# Designing a minibinder for HxlR

The target is the HTH-type transcriptional activator HxlR from Myroides odoratus.

Target sequence: MTRTMATIGTKWKPIIIYAIGIKTLRFGEIFARVEIISKKVLTQQLKELAEDEIVTRTEYNEIPLRVEYKLTEKGIELLKILNQLTLWNQKYNGEGYKQEE

Starting binder sequence: SFREIAREFRRVAVRVVRKNPRQRRIVDAWFRDDDDDDDDLETYIFLIDFIDYQKDYVRNNYSPAFARRAIRQFEDIRRRAVAAMLQ

Co-folded model of the target and the binder:
Amino acid sequence: MTRTMATIGTKWKPIIIYAIGIKTLRFGEIFARVEIISKKVLTQQLKELAEDEIVTRTEYNEIPLRVEYKLTEKGIELLKILNQLTLWNQKYNGEGYKQEE
Amino acid sequence: SFREIAREFRRVAVRVVRKNPRQRRIVDAWFRDDDDDDDDLETYIFLIDFIDYQKDYVRNNYSPAFARRAIRQFEDIRRRAVAAMLQ
């Protein structure tokens, strides 16, 4: 459990993984989808997810620099596990509303 | 300066999203911690990226006439941000 929590142990990492899903998104698009996260926190969380090889960060050599984010195969597998946790929570804690409906 | 450019962008963005509560929350959240407004490269990249997000939002959710006017304002601010970043 402790090692698992080191990988996904902030509330933001599962939320970011859900927000990206199977898409390729830029920072502003992720920020808008996650809502209520600060720019600083999102930056750090994406950095950690990239270091853990859950997210791929791709820089395009443009002016200004363009950066995109996408889940890796590892990230997609983790998304499926997180979906199972959501289903488990709904089953035993009643139908939970999404935090933002 | 970054601070002047960000302030101008905020003024336009707030006007654009005025009648959409969800988009208003997103814009407000972006500026909630703008005390990180050092003139570093990363701060400009994030601002430019969010300007591009707002341009896409307007293009996809408003009439062409409204969108064109808003996008021109965003593009002007974006050019100033790129110029300031490249010094």

All structures and binding outcomes here come from computation, and none has been measured.

## Around the binder's helix 3

Q: Is I45L a favourable change for binding the target?

A: Yes, it is predicted to be favourable, and the variant becomes the parent sequence, the best design so far on which the next round builds. In helix 3, both Ile45 and Leu45 rest against the target's Leu65. Leucine branches farther from the backbone and generally suits helices better, which may help, but the contacts alone do not explain the gain. It comes despite binder Asp56 now lying near a like charge, target Glu29.

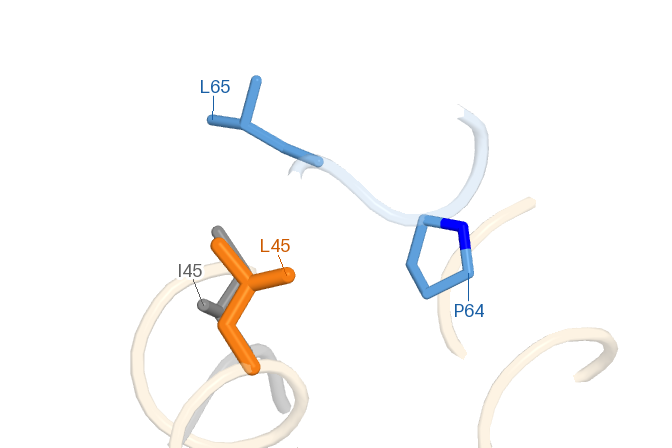
I45L is shown near the target's Pro64 and Leu65, with the old side chain gray, the new one orange and target residues blue. The close-ups each come from a single predicted structure, whose polar contacts are dashed; a bond that most other predictions lack is treated as absent in the text.

Q: Does D52Y weaken or strengthen binding to the target?

A: It greatly weakens predicted binding and is discarded. Asp52, in helix 3, forms a salt bridge with the target's Arg26. The tyrosine variant cannot be placed reliably on the target, so its contacts are unknown. Trading a small acid for a bulky neutral ring probably costs an important charge pairing.

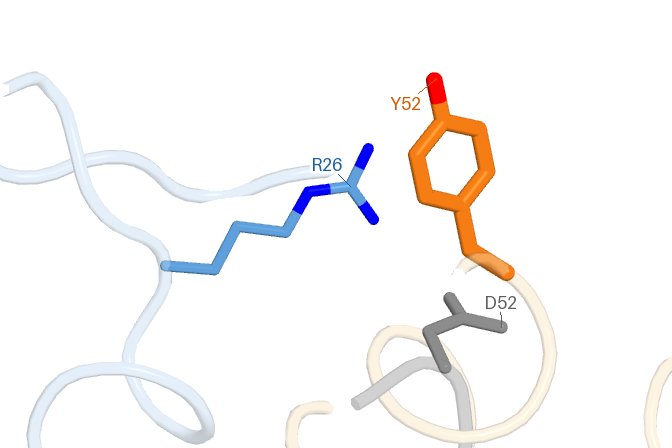
D52Y is shown with the target's Arg26.

Q: Would you keep the F46Q variant or drop it?

A: Keep it; predicted binding improves, and it becomes the parent sequence. Phe46 in helix 3 lies against the target's Phe27. Glutamine preserves that contact and adds a hydrogen bond to target Thr43, suggesting that this spot rewards a side chain able to both pack and bond. Elsewhere, binder Asp36 meets target Lys40, and the unfavourable approach of binder Asp56 to target Glu29 disappears.

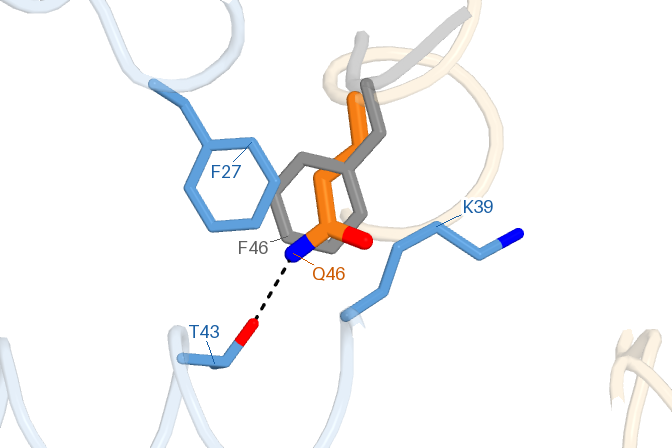
F46Q is shown with the target's Phe27, Lys39 and Thr43.

Q: Does the R22E+D49I variant bind less or more avidly than the parent sequence?

A: Far less avidly, by prediction, so neither replacement is kept. Arg22 in helix 2 only grazes the target's Glu35. Asp49 in helix 3 does much more, forming a salt bridge with target Arg26 and hydrogen bonds to the backbone of Phe27 and Gly28. The variant has no dependable bound structure. Isoleucine can make none of those polar bonds, while Glu22 might repel target Glu35, and this round cannot separate the two effects.

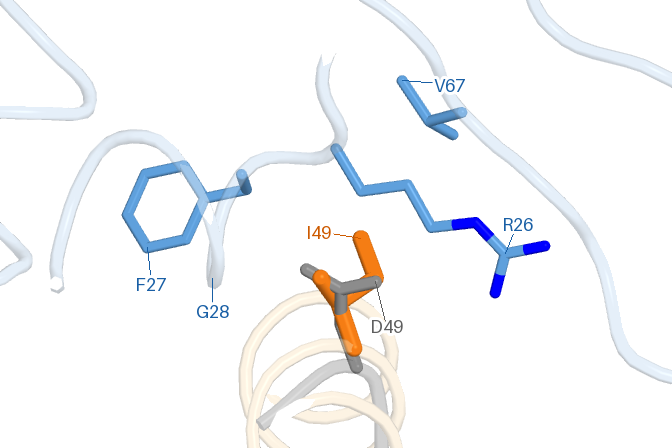
D49I is shown with the target's Arg26, Phe27, Gly28 and Val67.

Q: Could I48M weaken the interaction with the target?

A: Yes, it likely weakens it in the model, and the parent sequence stands. Ile48 in helix 3 sits against the target's Pro64, as does methionine, although binder Asp36 loses touch with target Lys40. A compact, branched side chain may fit the rigid proline ring better than a long, flexible one.

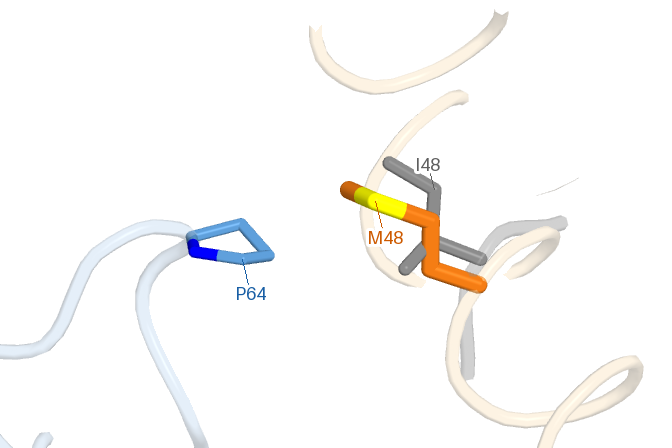
I48M is shown with the target's Pro64.

## The target's Phe31–Ile37 stretch and Pro64

Q: Is V14L+A29R a favourable change for binding?

A: Yes, the prediction is favourable, and both replacements enter the parent sequence. Position 14, in helix 1, has no lasting target contact with either side chain. In helix 2, Ala29 touches only the target's Phe31, whereas Arg29 lies along Phe31, Glu35, Ile36 and Ile37 and hydrogen bonds to the backbone of Phe31, Val34 and Ile37. Arginine's long reach and multiple donors suit exposed backbone carbonyls.

Binder Asp33 also gains hydrogen bonds to the backbone of target Lys39 and Lys40, while binder Asp36 leaves Lys40. The contacts point toward Arg29, but neither replacement is tested alone.

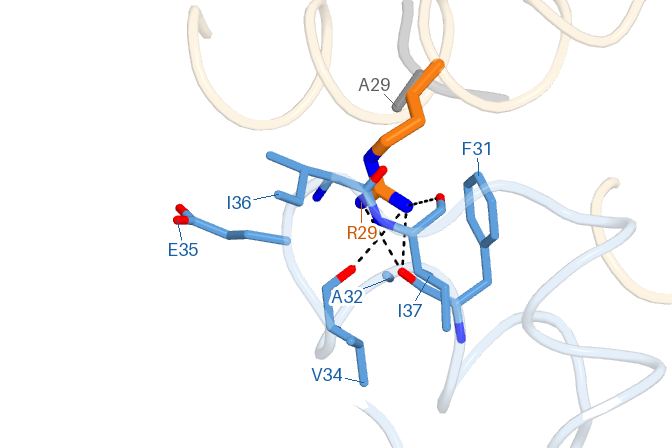
A29R is shown with the target's Phe31, Ala32 and Val34 through Ile37.

Q: Does M85L weaken or strengthen binding?

A: Neither; predicted binding is steady, and the parent sequence keeps methionine. Met85 in helix 4 leans on the target's Pro64, which leucine only brushes. Binder Arg78 loses its contact with that proline too, so this edge of the interface seems to tolerate some loosening.

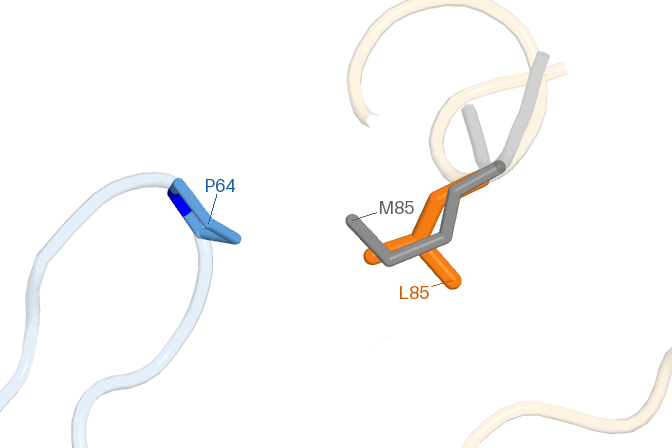
M85L is shown with the target's Pro64.

Q: Would you keep the I48Y variant or drop it?

A: Drop it; predicted binding suffers badly. Tyrosine still meets the target's Pro64, while binder Arg78 no longer does. That same loss accompanies M85L without harm, so the ring's bulk is the likelier problem. Together with I48M, this suggests that position 48 needs a particular shape as well as a nonpolar surface.

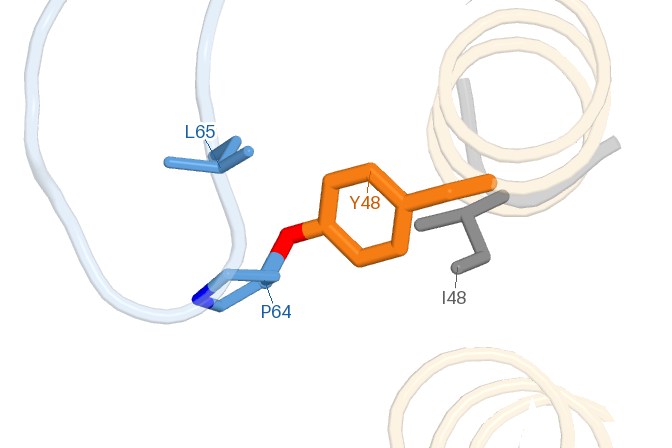
I48Y is shown with the target's Pro64 and Leu65.

## The binder's acidic loop and nearby helices

Q: Does the D40R variant bind less or more avidly than the parent sequence?

A: About equally avidly, according to the model, and it is not adopted. Neither aspartate nor arginine at this loop position holds a contact with the target, which probably explains why reversing the charge matters so little.

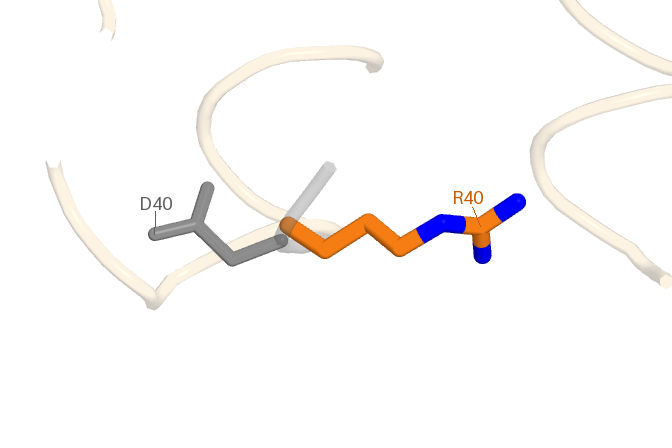
D40R is shown, with no target residue near enough to draw.

Q: Could D52A+Y53H weaken the interaction?

A: Yes, it is expected to weaken it greatly, and the pair is rejected. In helix 3, Ala52 gives up the salt bridge to the target's Arg26 and hardly reaches that residue. Tyr53 covers target Gly28, Glu29 and Ala32, but the smaller histidine misses Ala32.

Farther away, target Lys39 loses a backbone hydrogen bond with binder Trp30 and a salt bridge with binder Asp35, and binder Met85 leaves target Pro64. The result fits a need for an acid at position 52, though either replacement could contribute.

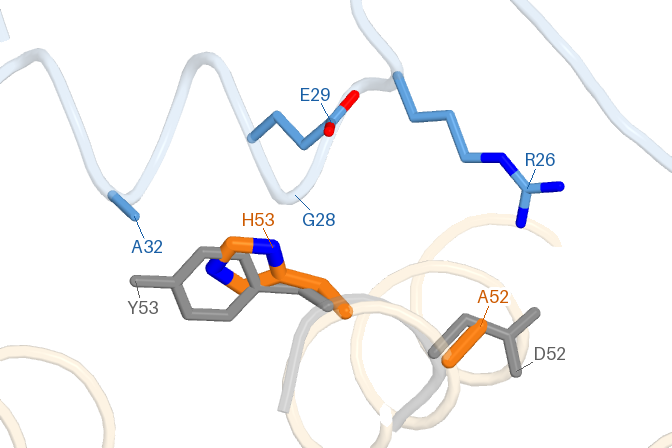
D52A+Y53H is shown with the target's Arg26, Gly28, Glu29 and Ala32.

Q: Is D33L+Y53L a favourable change for binding?

A: No, it is predicted to be highly unfavourable and is not carried forward. Asp33 in the loop nestles against the target's Lys39 and Lys40 and hydrogen bonds to their backbone, whereas leucine makes no lasting contact. Leu53 keeps target Gly28 and Glu29 but touches Arg26 in place of Ala32.

The salt bridges also rearrange. Binder Asp35 and Asp52 lose target Lys39 and Arg26, respectively, while binder Glu42 and Asp56 gain target Arg57 and Arg26. The new pairings apparently do not compensate.

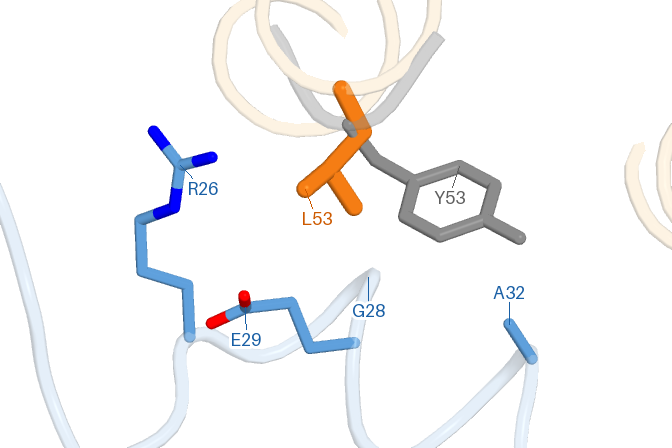
Y53L is shown with the target's Arg26, Gly28, Glu29 and Ala32.

Q: Does F66Y weaken or strengthen binding?

A: Neither; computed binding holds level, and the parent sequence is unchanged. Position 66 in helix 4 stays clear of the target with either ring, so the added hydroxyl has no evident partner there.

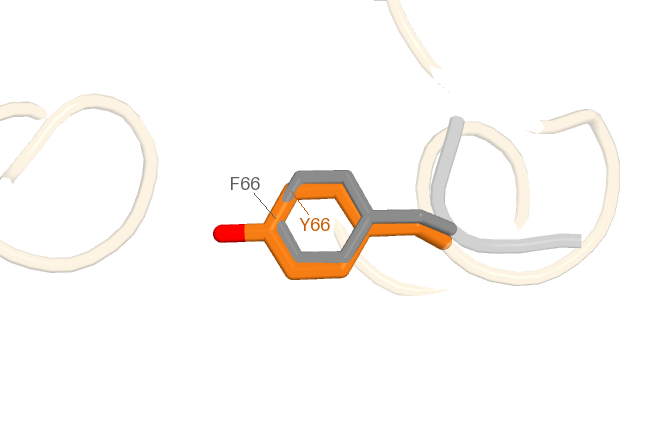
F66Y is shown, with no target residue within drawing range.

Q: Would you keep the D33E variant or drop it?

A: Either way; predicted binding hardly shifts, and Asp33 stays. The longer glutamate loses aspartate's contacts with the target's Lys39 and Lys40 and just skims Ser38. Those particular hydrogen bonds therefore seem dispensable, perhaps because a negative charge remains near the two lysines.

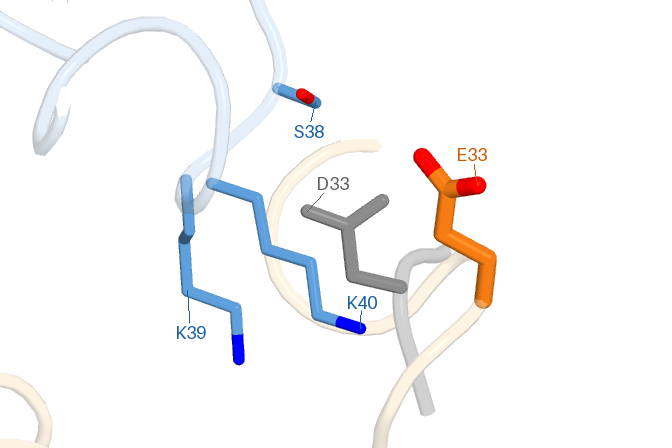
D33E is shown with the target's Ser38, Lys39 and Lys40.

Q: Does the R29W+Y53N variant bind less or more avidly than the parent sequence?

A: Much less avidly, the model predicts, so it is set aside. Trp29 touches the target's Phe31 and Ile36 but makes none of arginine's backbone hydrogen bonds. Asn53 keeps target Gly28 and Glu29 and loses Ala32. Binder Arg22 gains a salt bridge with target Glu35, while binder Asp35 loses its bridge to target Lys39. Both replaced sites give up contacts, and the cost cannot be assigned to just one.

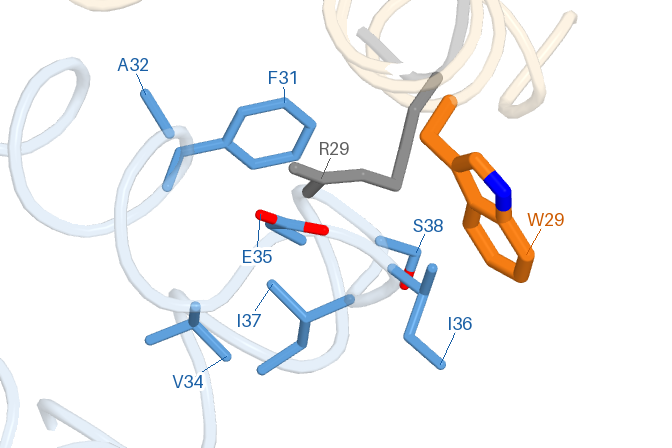
R29W is shown with the target's Phe31, Ala32 and Val34 through Ser38.

Q: Could D33L on its own weaken the interaction?

A: Yes, a weaker interaction is predicted, and the parent sequence stands. Leucine again gives up aspartate's hold on the target's Lys39 and Lys40. Since glutamate also loses those contacts and is tolerated, charge or polarity probably matters most here. The decline is smaller than for D33L+Y53L, suggesting that Y53L adds harm in that pair.

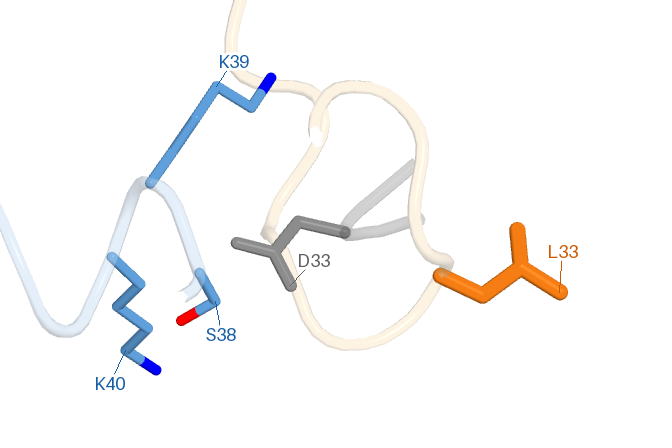
D33L is shown with the target's Ser38, Lys39 and Lys40.

## The binder's helices 2 and 4

Q: Is R22M a favourable change for binding?

A: It is neutral in the prediction, neither favourable nor harmful, and is not adopted. In the current parent sequence, Arg22 hydrogen bonds to the backbone of the target's Ala32. Methionine has no stable target contact, while binder Asp33 gains a hydrogen bond to target Ser38. Arg22 thus looks replaceable, which hints that D49I drives the loss in R22E+D49I, although an acid at position 22 could carry its own penalty.

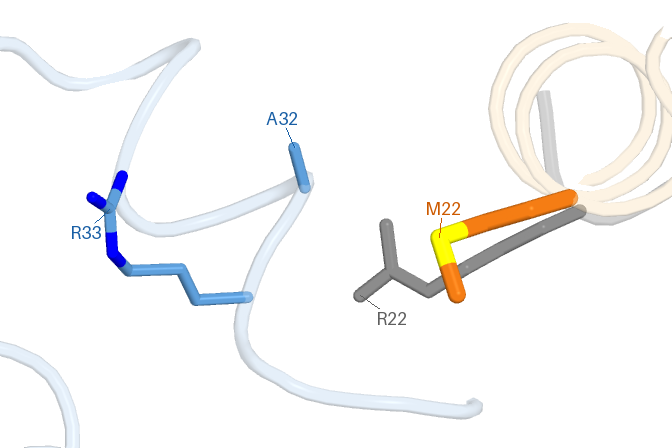
R22M is shown with the target's Ala32 and Arg33.

Q: Does R78E weaken or strengthen binding?

A: It weakens modelled binding and is discarded. Arg78 in helix 4 reaches the target's Pro64 and glutamate does not, though binder Arg22 gains a salt bridge with target Glu35. Because M85L loses the same proline contact without penalty, the contacts do not fully explain this result. Adding negative charge to an already acidic binder may play a part.

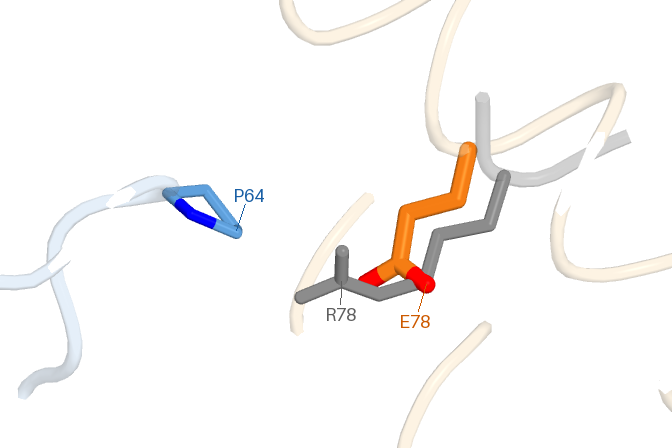
R78E is shown with the target's Pro64.

Q: Would you keep the I26W variant or drop it?

A: Drop it; predicted binding falls sharply. Ile26 in helix 2 fits against the target's Phe31 and Ala32, and tryptophan touches the same pair. The unchanged partners do not account for the loss, but the large indole may crowd a space suited to a smaller side chain.

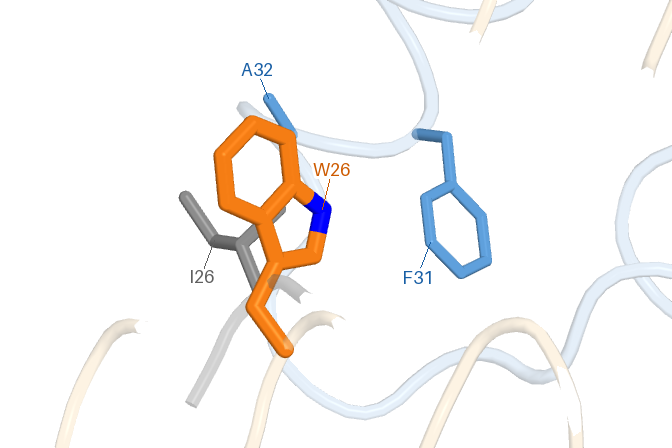
I26W is shown with the target's Phe31 and Ala32.

## What the target wants from a binder

The best design carries V14L+A29R+F46Q+I45L. It is predicted to bind far better than the starting design, with a confidently modelled interface.

Final binder sequence: SFREIAREFRRVALRVVRKNPRQRRIVDRWFRDDDDDDDDLETYLQLIDFIDYQKDYVRNNYSPAFARRAIRQFEDIRRRAVAAMLQ

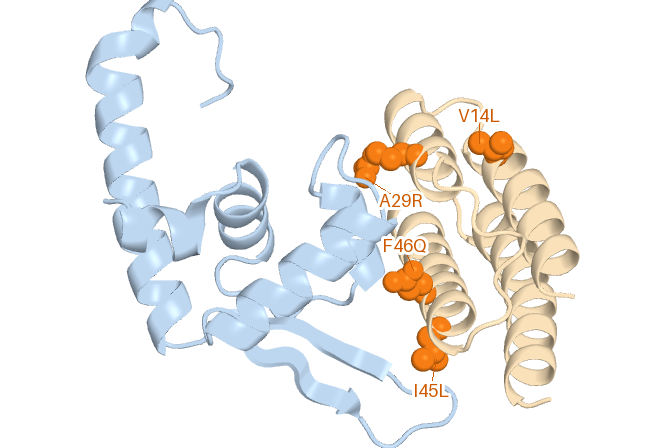
The final complex is shown with the target pale blue, the binder pale orange and the side chains that differ from the start as orange spheres.

The predictions favour binder acids at positions 49 and 52, facing the target's Arg26, and an acid at position 33 near target Lys39 and Lys40. They favour glutamine at binder position 46, between target Phe27 and Thr43. They also support arginine at binder position 29 to bond with the target's backbone, although that evidence comes from paired replacements.

For packing, the predictions favour medium-sized aliphatic side chains: binder Ile26 on target Phe31 and Ala32, binder Leu45 on target Leu65, and binder Ile48 on target Pro64. Binder Tyr53 appears worth preserving, since all its variants, each paired with another replacement, lose target Ala32 and fare much worse. Binder Trp30 lies against target Phe27, Phe31 and Lys39, but is never varied.

Binder positions 22, 40, 66 and 85 each tolerate one tested single replacement without a predicted gain. The predictions argue against large rings at binder positions 26 and 48, methionine at 48, an acid at 78, and nonpolar side chains in place of the acids at 33, 49 and 52.